A conserved serine, which in bacterial acyl carrier protein normally bears the phosphopantetheine arm, lies within the largely helical site studied here. The binder is an antibody Fv. All structures and binding effects described below come from prediction, not from measurement.

Target sequence: MTRDEIFARIADLLVEMFELNRDDITLQSHLVNDLDLDSIDAIDMVVKLQEITGKRVPEDQLRKVRTIADVVDLVQAQLAQA

Starting design: VH: EVQLVESGGGLVQPGGSLRLSCAASGFTRSNPSMSWVRQAPGKGLEWVSVISGAGTTSYADSVKGRFTISRHNSKNTLYLQMNSLRAEDTAVYYCARYSFGFDVWGQGTTVTVSS VL: DIVMTQSPSFLSASVGDRVTITCRASQGISGDLAWYQQKPGKAPKLLIYAADTLQSGVPSRFSGSGSGTEFTLTISSLQPEDFATYYCQQLSSSLTLTFGQGTKLEIK

This is the structural model for those sequences.
């Protein structure tokens, strides 16, 4: 999948999960500061992403996620693993 | 101004059912992550269940299959349906909001499971 | 499930003392660790979240530290209002939450 396809899939997921406004979701959007998600929401999102990618996300990589771009990078890295 | 108020506690026999309610007011977000936390007399805190902004639920092992957390369509009321109650479920039940920890708590409602 | 073990379970101290309470996780956690204070007959009060971040309105004599499996709550100079029971709590990547068993802090 391309980065644009990954972004579109993540944006659609977040709208579905949290009833967000699709227009508020950009690569630069901060999950907490811009999208008003809490730490349970963040874990819930990552769990859903693991279902899509079929790969587990290490706990230390979860702490580094702040923006949508970080989520896209995480998914891209997960999909690149054999 | 931000408030959580639990209700629905009472005395119930083992094997019985009870539904707890938590009325939320003063919140700016309509779908915050919400949880039930209980405390048996003289004991510590025990997490019971959580519902996320997306409606994803999770339960402590001690209540799985017996308790169900849910949220009213208006999202101003949180519920806990408790079935197959046991003596060890006797506790004060708190409703709480989760942000980066449980930052808003109700005052609790007491459930007593006794013959 | 992740088990959170607090030590000590009971602590006797004097006003002005420095107090440290430890919380150990049975396996590594992401640092989503919170500390609570609870007084008899009251709901718990959040003190620290994210292991080391002070909740708004909590006095600066409270601090948290730690990572991985070991976390501490420190009260730098005990005040009369600090005698209470303290709990740690973790949030796991499986959306499960666990409290420690509590530490009762009493006046000496």
């Amino acid at each position: 999948m391309t980065r644009d396809e990954i972004f579109a899939r993540i944006a659609d997921l977040l709208v579905e999960m949290f009833e967000l406004n699709r227009d508020d979701i950009t690569l630069q959007s901060h999950l907490v500061n811009d999208l008003d998600l809490d730490s349970i929401d963040a874990i819930d999102m990552v769990v859903k992403l693991q279902e899509i990618t079929g790969k587990r996300v290490p706990e230390d990589q979860l702490r580094k996620v702040r923006t949508i771009a970080d989520v896209v990078d995480l998914v891209q890295a997960q999909l690149a693993q054999a | 101004e931000v408030q959580l108020v639990e209700s629905g506690g009472g005395l119930v026999q083992p094997g019985g059912s009870l539904r707890l309610s938590c009325a939320a007011s003063g919140f700016t977000r309509s779908n915050p992550s919400m949880s039930w936390v209980r405390q048996a007399p003289g004991k510590g805190l025990e997490w019971v269940s959580v519902i996320s902004g997306a409606g994803t639920t999770s339960y402590a092992d001690s209540v799985k299959g017996r308790f169900t957390i849910s949220r009213h369509n208006s999202k101003n009321t949180l519920y806990l349906q408790m079935n197959s109650l046991r003596a060890e479920d006797t506790a004060v039940y708190y409703c709480a909001r989760y942000s980066f920890g449980f930052d808003v708590w109700g005052q609790g409602t007491t459930v007593t499971v006794s013959s | 499930d992740i088990v959170m073990t607090q030590s000590p379970s009971f602590l006797s101290a004097s006003v002005g003392d420095r107090v440290t309470i430890t919380c150990r996780a049975s396996q590594g956690i992401s640092g989503d660790l919170a500390w609570y204070q609870q007084k008899p007959g009251k709901a718990p009060k959040l003190l620290i979240y994210a292991a080391d971040t002070l909740q708004s309105g909590v006095p600066s004599r409270f601090s948290g530290s730690g990572s991985g499996t070991e976390f501490t709550l420190t009260i730098s100079s005990l005040q009369p209002e600090d005698f209470a029971t303290y709990y740690c709590q973790q949030l796991s990547s499986s959306l499960t939450l666990t409290f420690g068993q509590g530490t009762k802090l009493e006046i000496k």

Numbering is sequential along each chain. Binder residues are labelled heavy-chain or light-chain; unlabelled residues belong to the target. Initially, the heavy chain meets acidic D38, D41 and D44, while the light chain lies against I43 and E59. Both touch the conserved S39 and neighbouring I40.

## Variant 1

The variant with heavy-chain R29→S, heavy-chain S52→R and light-chain L95→I is expected to bind far more weakly than the starting design. It has no reliable pose, so its contacts are unknown. It gives up an arginine that formed salt bridges with D38 and D41, a serine hydrogen-bonded to D44, and a leucine against I40 and I43. Any of these losses could matter.

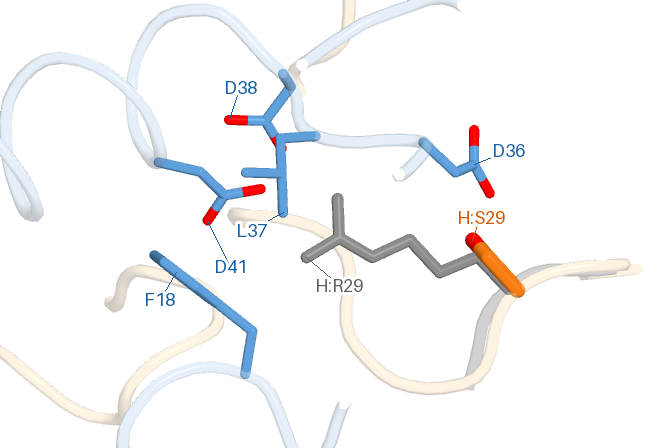
Heavy-chain R29→S, overlaid on the earlier pose near D36, D38 and D41, with the old side chain gray, the new one orange and target residues blue. These views use one predicted model apiece and draw its polar contacts as dashes; a bond that most other predictions lack is treated as absent in the text.

## Variant 2

On this prediction, heavy-chain G53→R with light-chain L91→E and S92→P would make binding weaker. The arginine trades glycine's backbone hydrogen bond to D41 for a salt bridge, but heavy-chain S33 loses bonds to D38 and D41. The glutamate abandons leucine's packing against S39, I40 and I43, a patch probably ill-suited to charge. The proline, like the serine, only grazes I43.

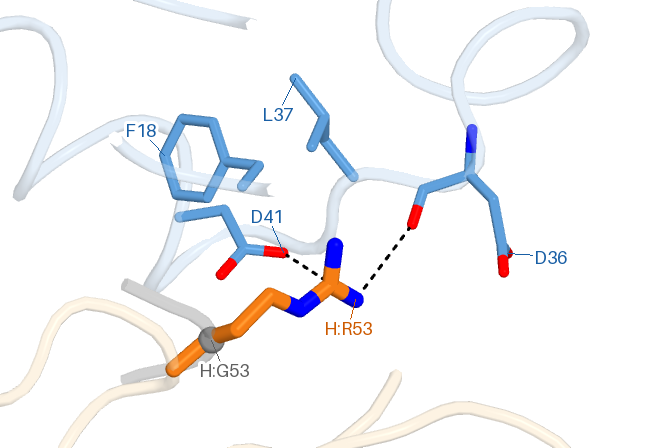
Heavy-chain G53→R with F18, D36 and D41.

## Variant 3

With heavy-chain A54→L and light-chain S30→D and S93→R, predicted binding weakens sharply. The leucine loses alanine's contact with F18, and nearby hydrogen bonds to D41 disappear. The aspartate puts negative charge beside E59. The arginine forms a salt bridge with E59 but also approaches R56, so repulsion may offset that attraction.

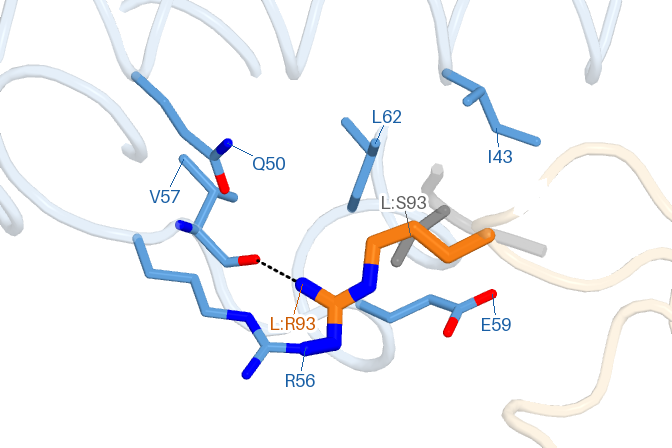
Light-chain S93→R with R56, V57 and E59.

## Variant 4

The light-chain D32→F, L91→I and S93→G variant is predicted to bind more strongly than the starting design. Where aspartate only brushed I43, phenylalanine packs against S39 and I43, plausibly a better match for this nonpolar surface. The isoleucine keeps only the I43 contact, and the glycine bonds to E59 through its backbone. All three substitutions are carried forward.

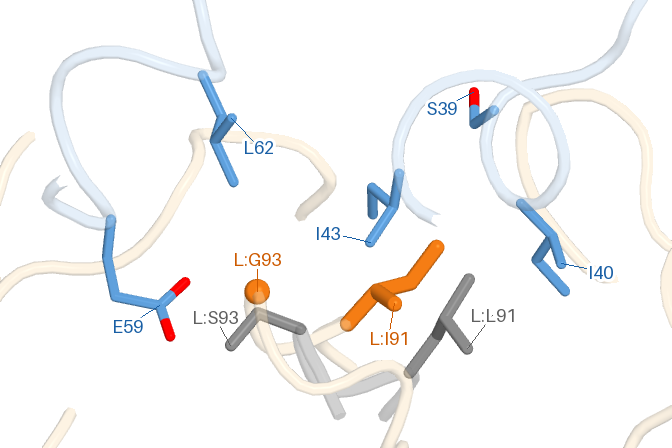
Light-chain L91→I and S93→G with S39, I40, I43 and E59.

## Variant 5

Heavy-chain A54→S with light-chain I91→L and G93→S would, on this prediction, make binding little different. The heavy-chain serine stays against M17 and F18 and adds a hydrogen bond to D44. The two reversions restore packing on S39 and I40 and a side-chain bond to E59. Their apparent neutrality hints that light-chain F32 drove the preceding gain. Variant 4 remains the best design so far.

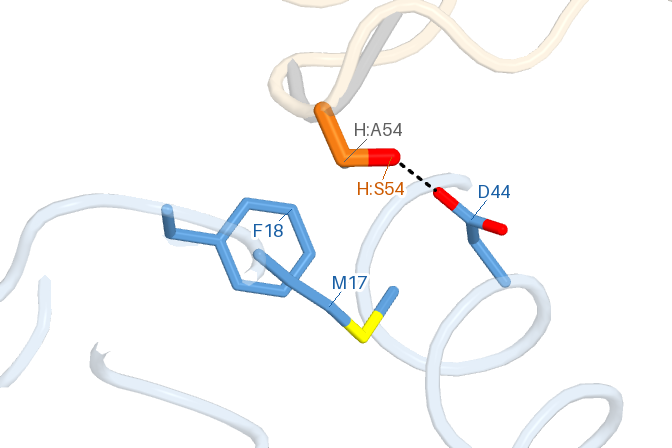
Heavy-chain A54→S with M17, F18 and D44.

## Variant 6

With light-chain A50→D alone, predicted binding improves. Alanine had no stable contact, whereas aspartate makes a backbone hydrogen bond to R63. No salt bridge appears, but negative charge may suit this basic edge of the site. Elsewhere, heavy-chain Y98 gains contact with D38, and heavy-chain S99 loses a backbone bond to S39. The substitution is retained.

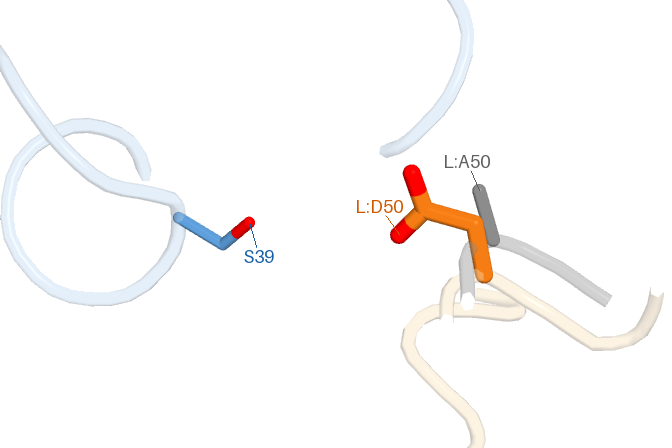
Light-chain A50→D with S39.

## Variant 7

The variant with heavy-chain S33→N, heavy-chain T56→I and light-chain L97→V is expected to bind far more weakly than the best design so far. Asparagine keeps side-chain bonds to D38 and D41 but loses the backbone bond to D38. Isoleucine lacks the hydroxyl with which threonine engaged D44 and K48, and valine loses a marginal contact with I40. The missing hydrogen bonds are a plausible cause.

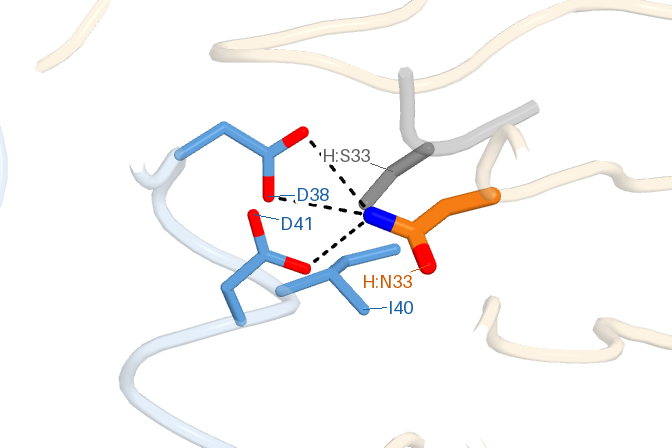
Heavy-chain S33→N with D38, I40 and D41.

## Variant 8

On this prediction, heavy-chain Y98→L with light-chain F32→I and I91→L would leave binding about the same. The isoleucine keeps phenylalanine's contacts with I43, L62 and R63 but releases S39, which both new leucines now touch. Aliphatic side chains thus seem able to replace these rings. Variant 6 remains the reference.

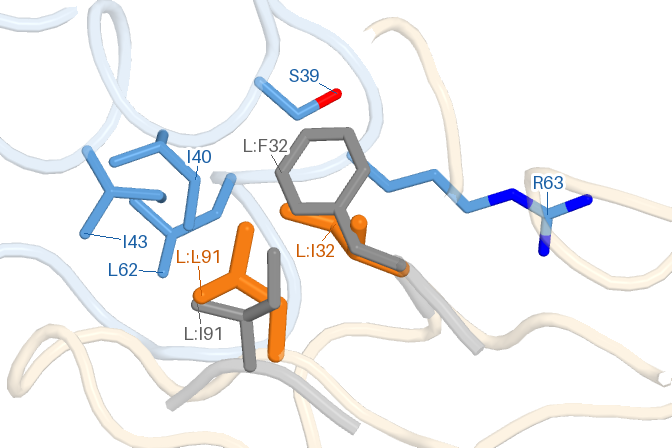
Light-chain F32→I and I91→L with S39, I40, I43, L62 and R63.

## Variant 9

With heavy-chain A54→R, heavy-chain Y98→L and light-chain G93→S, modelled binding weakens greatly. The arginine forms a salt bridge with D44, but heavy-chain S52 loses its bond to D44 and heavy-chain S33 its bond to D41. The leucine loses contact with D38, and the new serine misses E59. Both were tolerated in earlier combinations, so suspicion falls on the arginine's bulk.

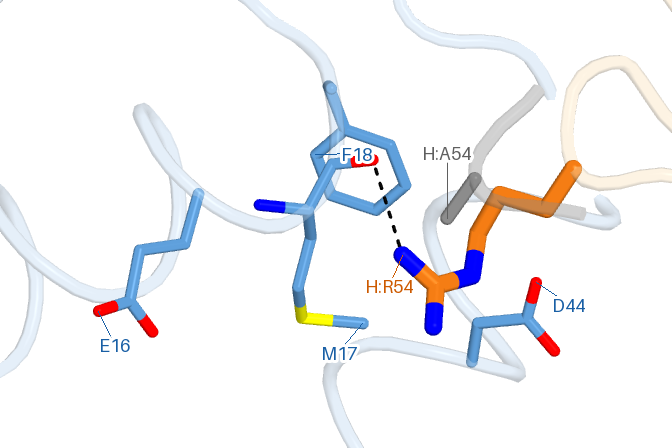
Heavy-chain A54→R with M17, F18 and D44.

## Variant 10

The variant combining heavy-chain S33→G and Y98→W with light-chain D50→R is predicted to show much weaker binding than the best design so far. Glycine forfeits serine's side-chain bonds to D38 and D41 and its packing on I40. The arginine loses the bond to R63 and sits near R66, where it is probably repelled. Tryptophan preserves tyrosine's packing and adds a hydrogen bond to S39.

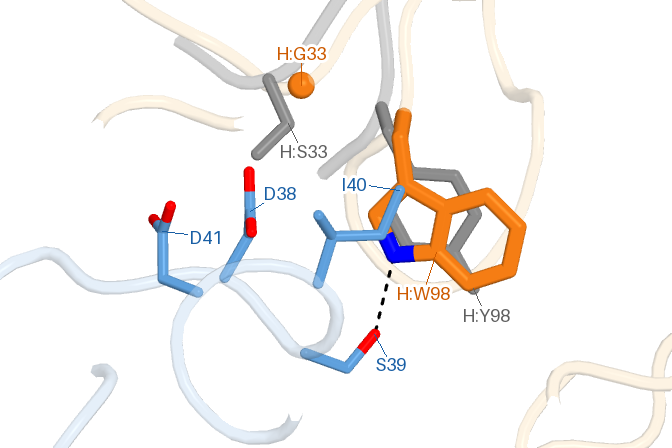
Heavy-chain Y98→W and S33→G with D38, S39, I40 and D41.

## Variant 11

Heavy-chain F100→I with light-chain G31→V and D50→Q is predicted to make binding weaker. The isoleucine gives up phenylalanine's packing on V32, and neither light-chain replacement holds a contact with the target. Losing the bond to R63, along with the negative charge, may contribute.

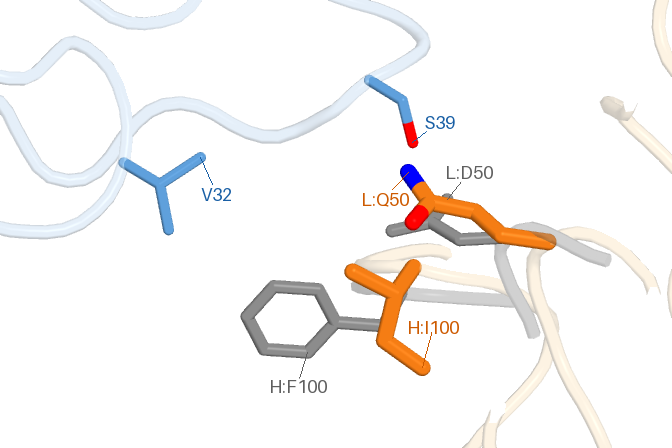
Heavy-chain F100→I and light-chain D50→Q with V32 and S39.

## Variant 12

With heavy-chain S52→N and light-chain S30→N and D50→E, predicted binding holds steady. The heavy-chain asparagine keeps the bond to D44 and adds one to D41, while heavy-chain S33 loses its own to D41. The light-chain asparagine adds a bond to E59. Glutamate preserves both the negative charge and the backbone bond to R63. None is adopted.

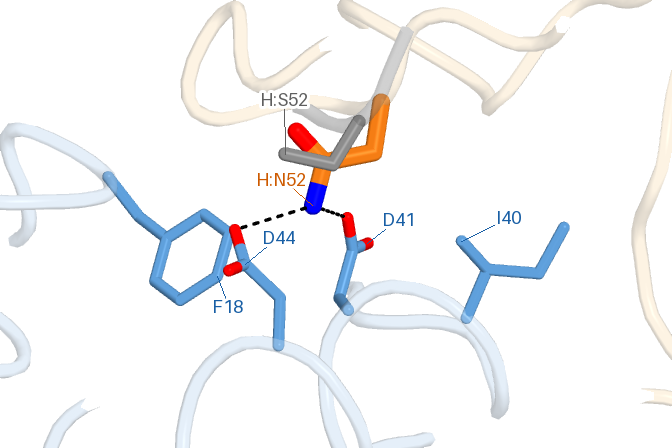
Heavy-chain S52→N with I40, D41 and D44.

## Variant 13

The heavy-chain Y98→W variant is expected to bind on par with the best design so far. The larger ring still packs on D38 and I40 and adds a hydrogen bond to S39, while heavy-chain V50 loses contact with I40. Tyrosine stays. Since tryptophan alone is neutral, the loss in variant 10 probably involves the other substitutions.

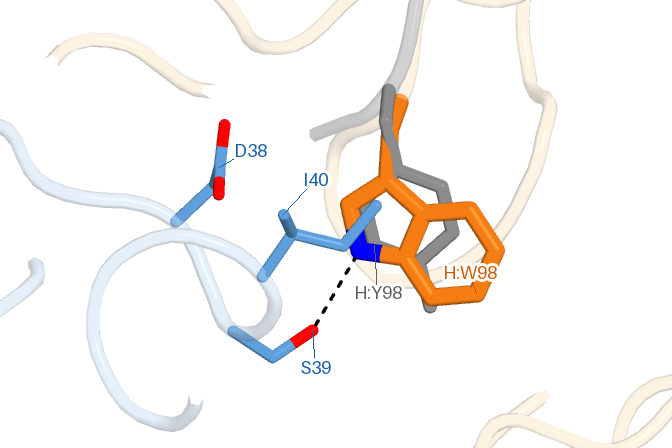
Heavy-chain Y98→W with D38, S39 and I40.

## Variant 14

On this prediction, heavy-chain T56→I with light-chain G28→D and L95→I would make binding far weaker. The hydrogen bonds to D44 and K48 vanish again. Light-chain I95 retains I40 but loses I43 and D44, suggesting that its branching fits less well than leucine's. The aspartate, like the glycine, only skims E59.

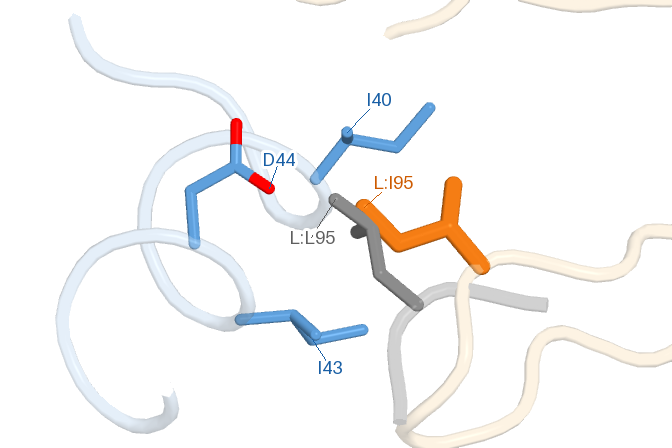
Light-chain L95→I with I40, I43 and D44.

## Variant 15

With heavy-chain F100→S and light-chain F32→L and I91→L, predicted binding improves. The serine gives up contact with V32. Light-chain L32 keeps I43 and R63, while light-chain L91 again spans S39, I40 and I43. Heavy-chain S99 regains backbone bonding to S39, and light-chain D52 forms a salt bridge with R63. Similar changes accompanied the neutral variant 8, so contacts do not fully explain the gain. All three substitutions are kept.

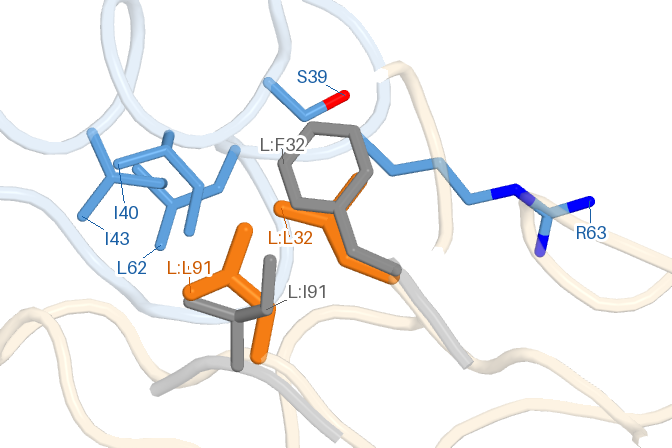
Light-chain F32→L and I91→L with S39, I40, I43, L62 and R63.

## The resulting design

Variant 15 is the best overall, with a confidently modelled interface and far stronger predicted binding than the starting design. Its net substitutions are heavy-chain F100→S and light-chain D32→L, A50→D and S93→G.

Final design: VH: EVQLVESGGGLVQPGGSLRLSCAASGFTRSNPSMSWVRQAPGKGLEWVSVISGAGTTSYADSVKGRFTISRHNSKNTLYLQMNSLRAEDTAVYYCARYSSGFDVWGQGTTVTVSS VL: DIVMTQSPSFLSASVGDRVTITCRASQGISGLLAWYQQKPGKAPKLLIYDADTLQSGVPSRFSGSGSGTEFTLTISSLQPEDFATYYCQQLSGSLTLTFGQGTKLEIK

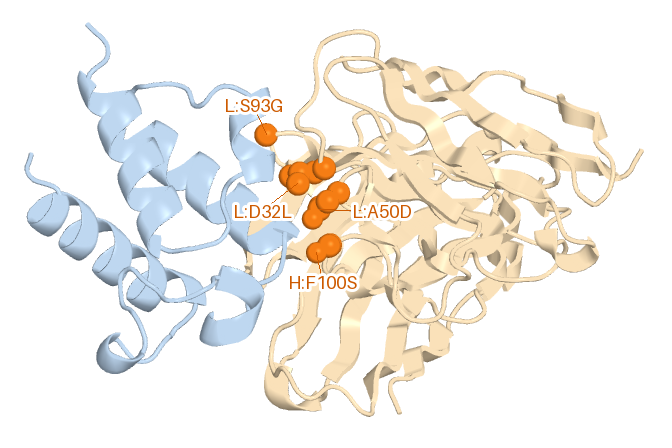
The final complex, with the target pale blue, the binder pale orange and side chains that differ from the start as orange spheres.

## What the target asks of a binder

The predictions favor nonpolar cover over I40 and I43, supplied by light-chain L32, L91 and L95 and heavy-chain Y98. Around D38, D41 and D44, they favor keeping the charge of heavy-chain R29 and the hydroxyls of heavy-chain S33 and T56, with a small hydrogen-bonding residue at heavy-chain 52. Heavy-chain S99 holds S39 through its backbone. Near R63, an acidic residue is preferred at light-chain 50, the only position with an isolated gain.

The features to avoid are less certain because they were tested in combination. They include bulk at heavy-chain 53 or 54, isoleucine at heavy-chain 56 or light-chain 95, charge at light-chain 91, and like charges near E59, R56 or R66. Although the site is acidic, every variant that introduces an arginine is predicted to bind more weakly, even when it forms a salt bridge.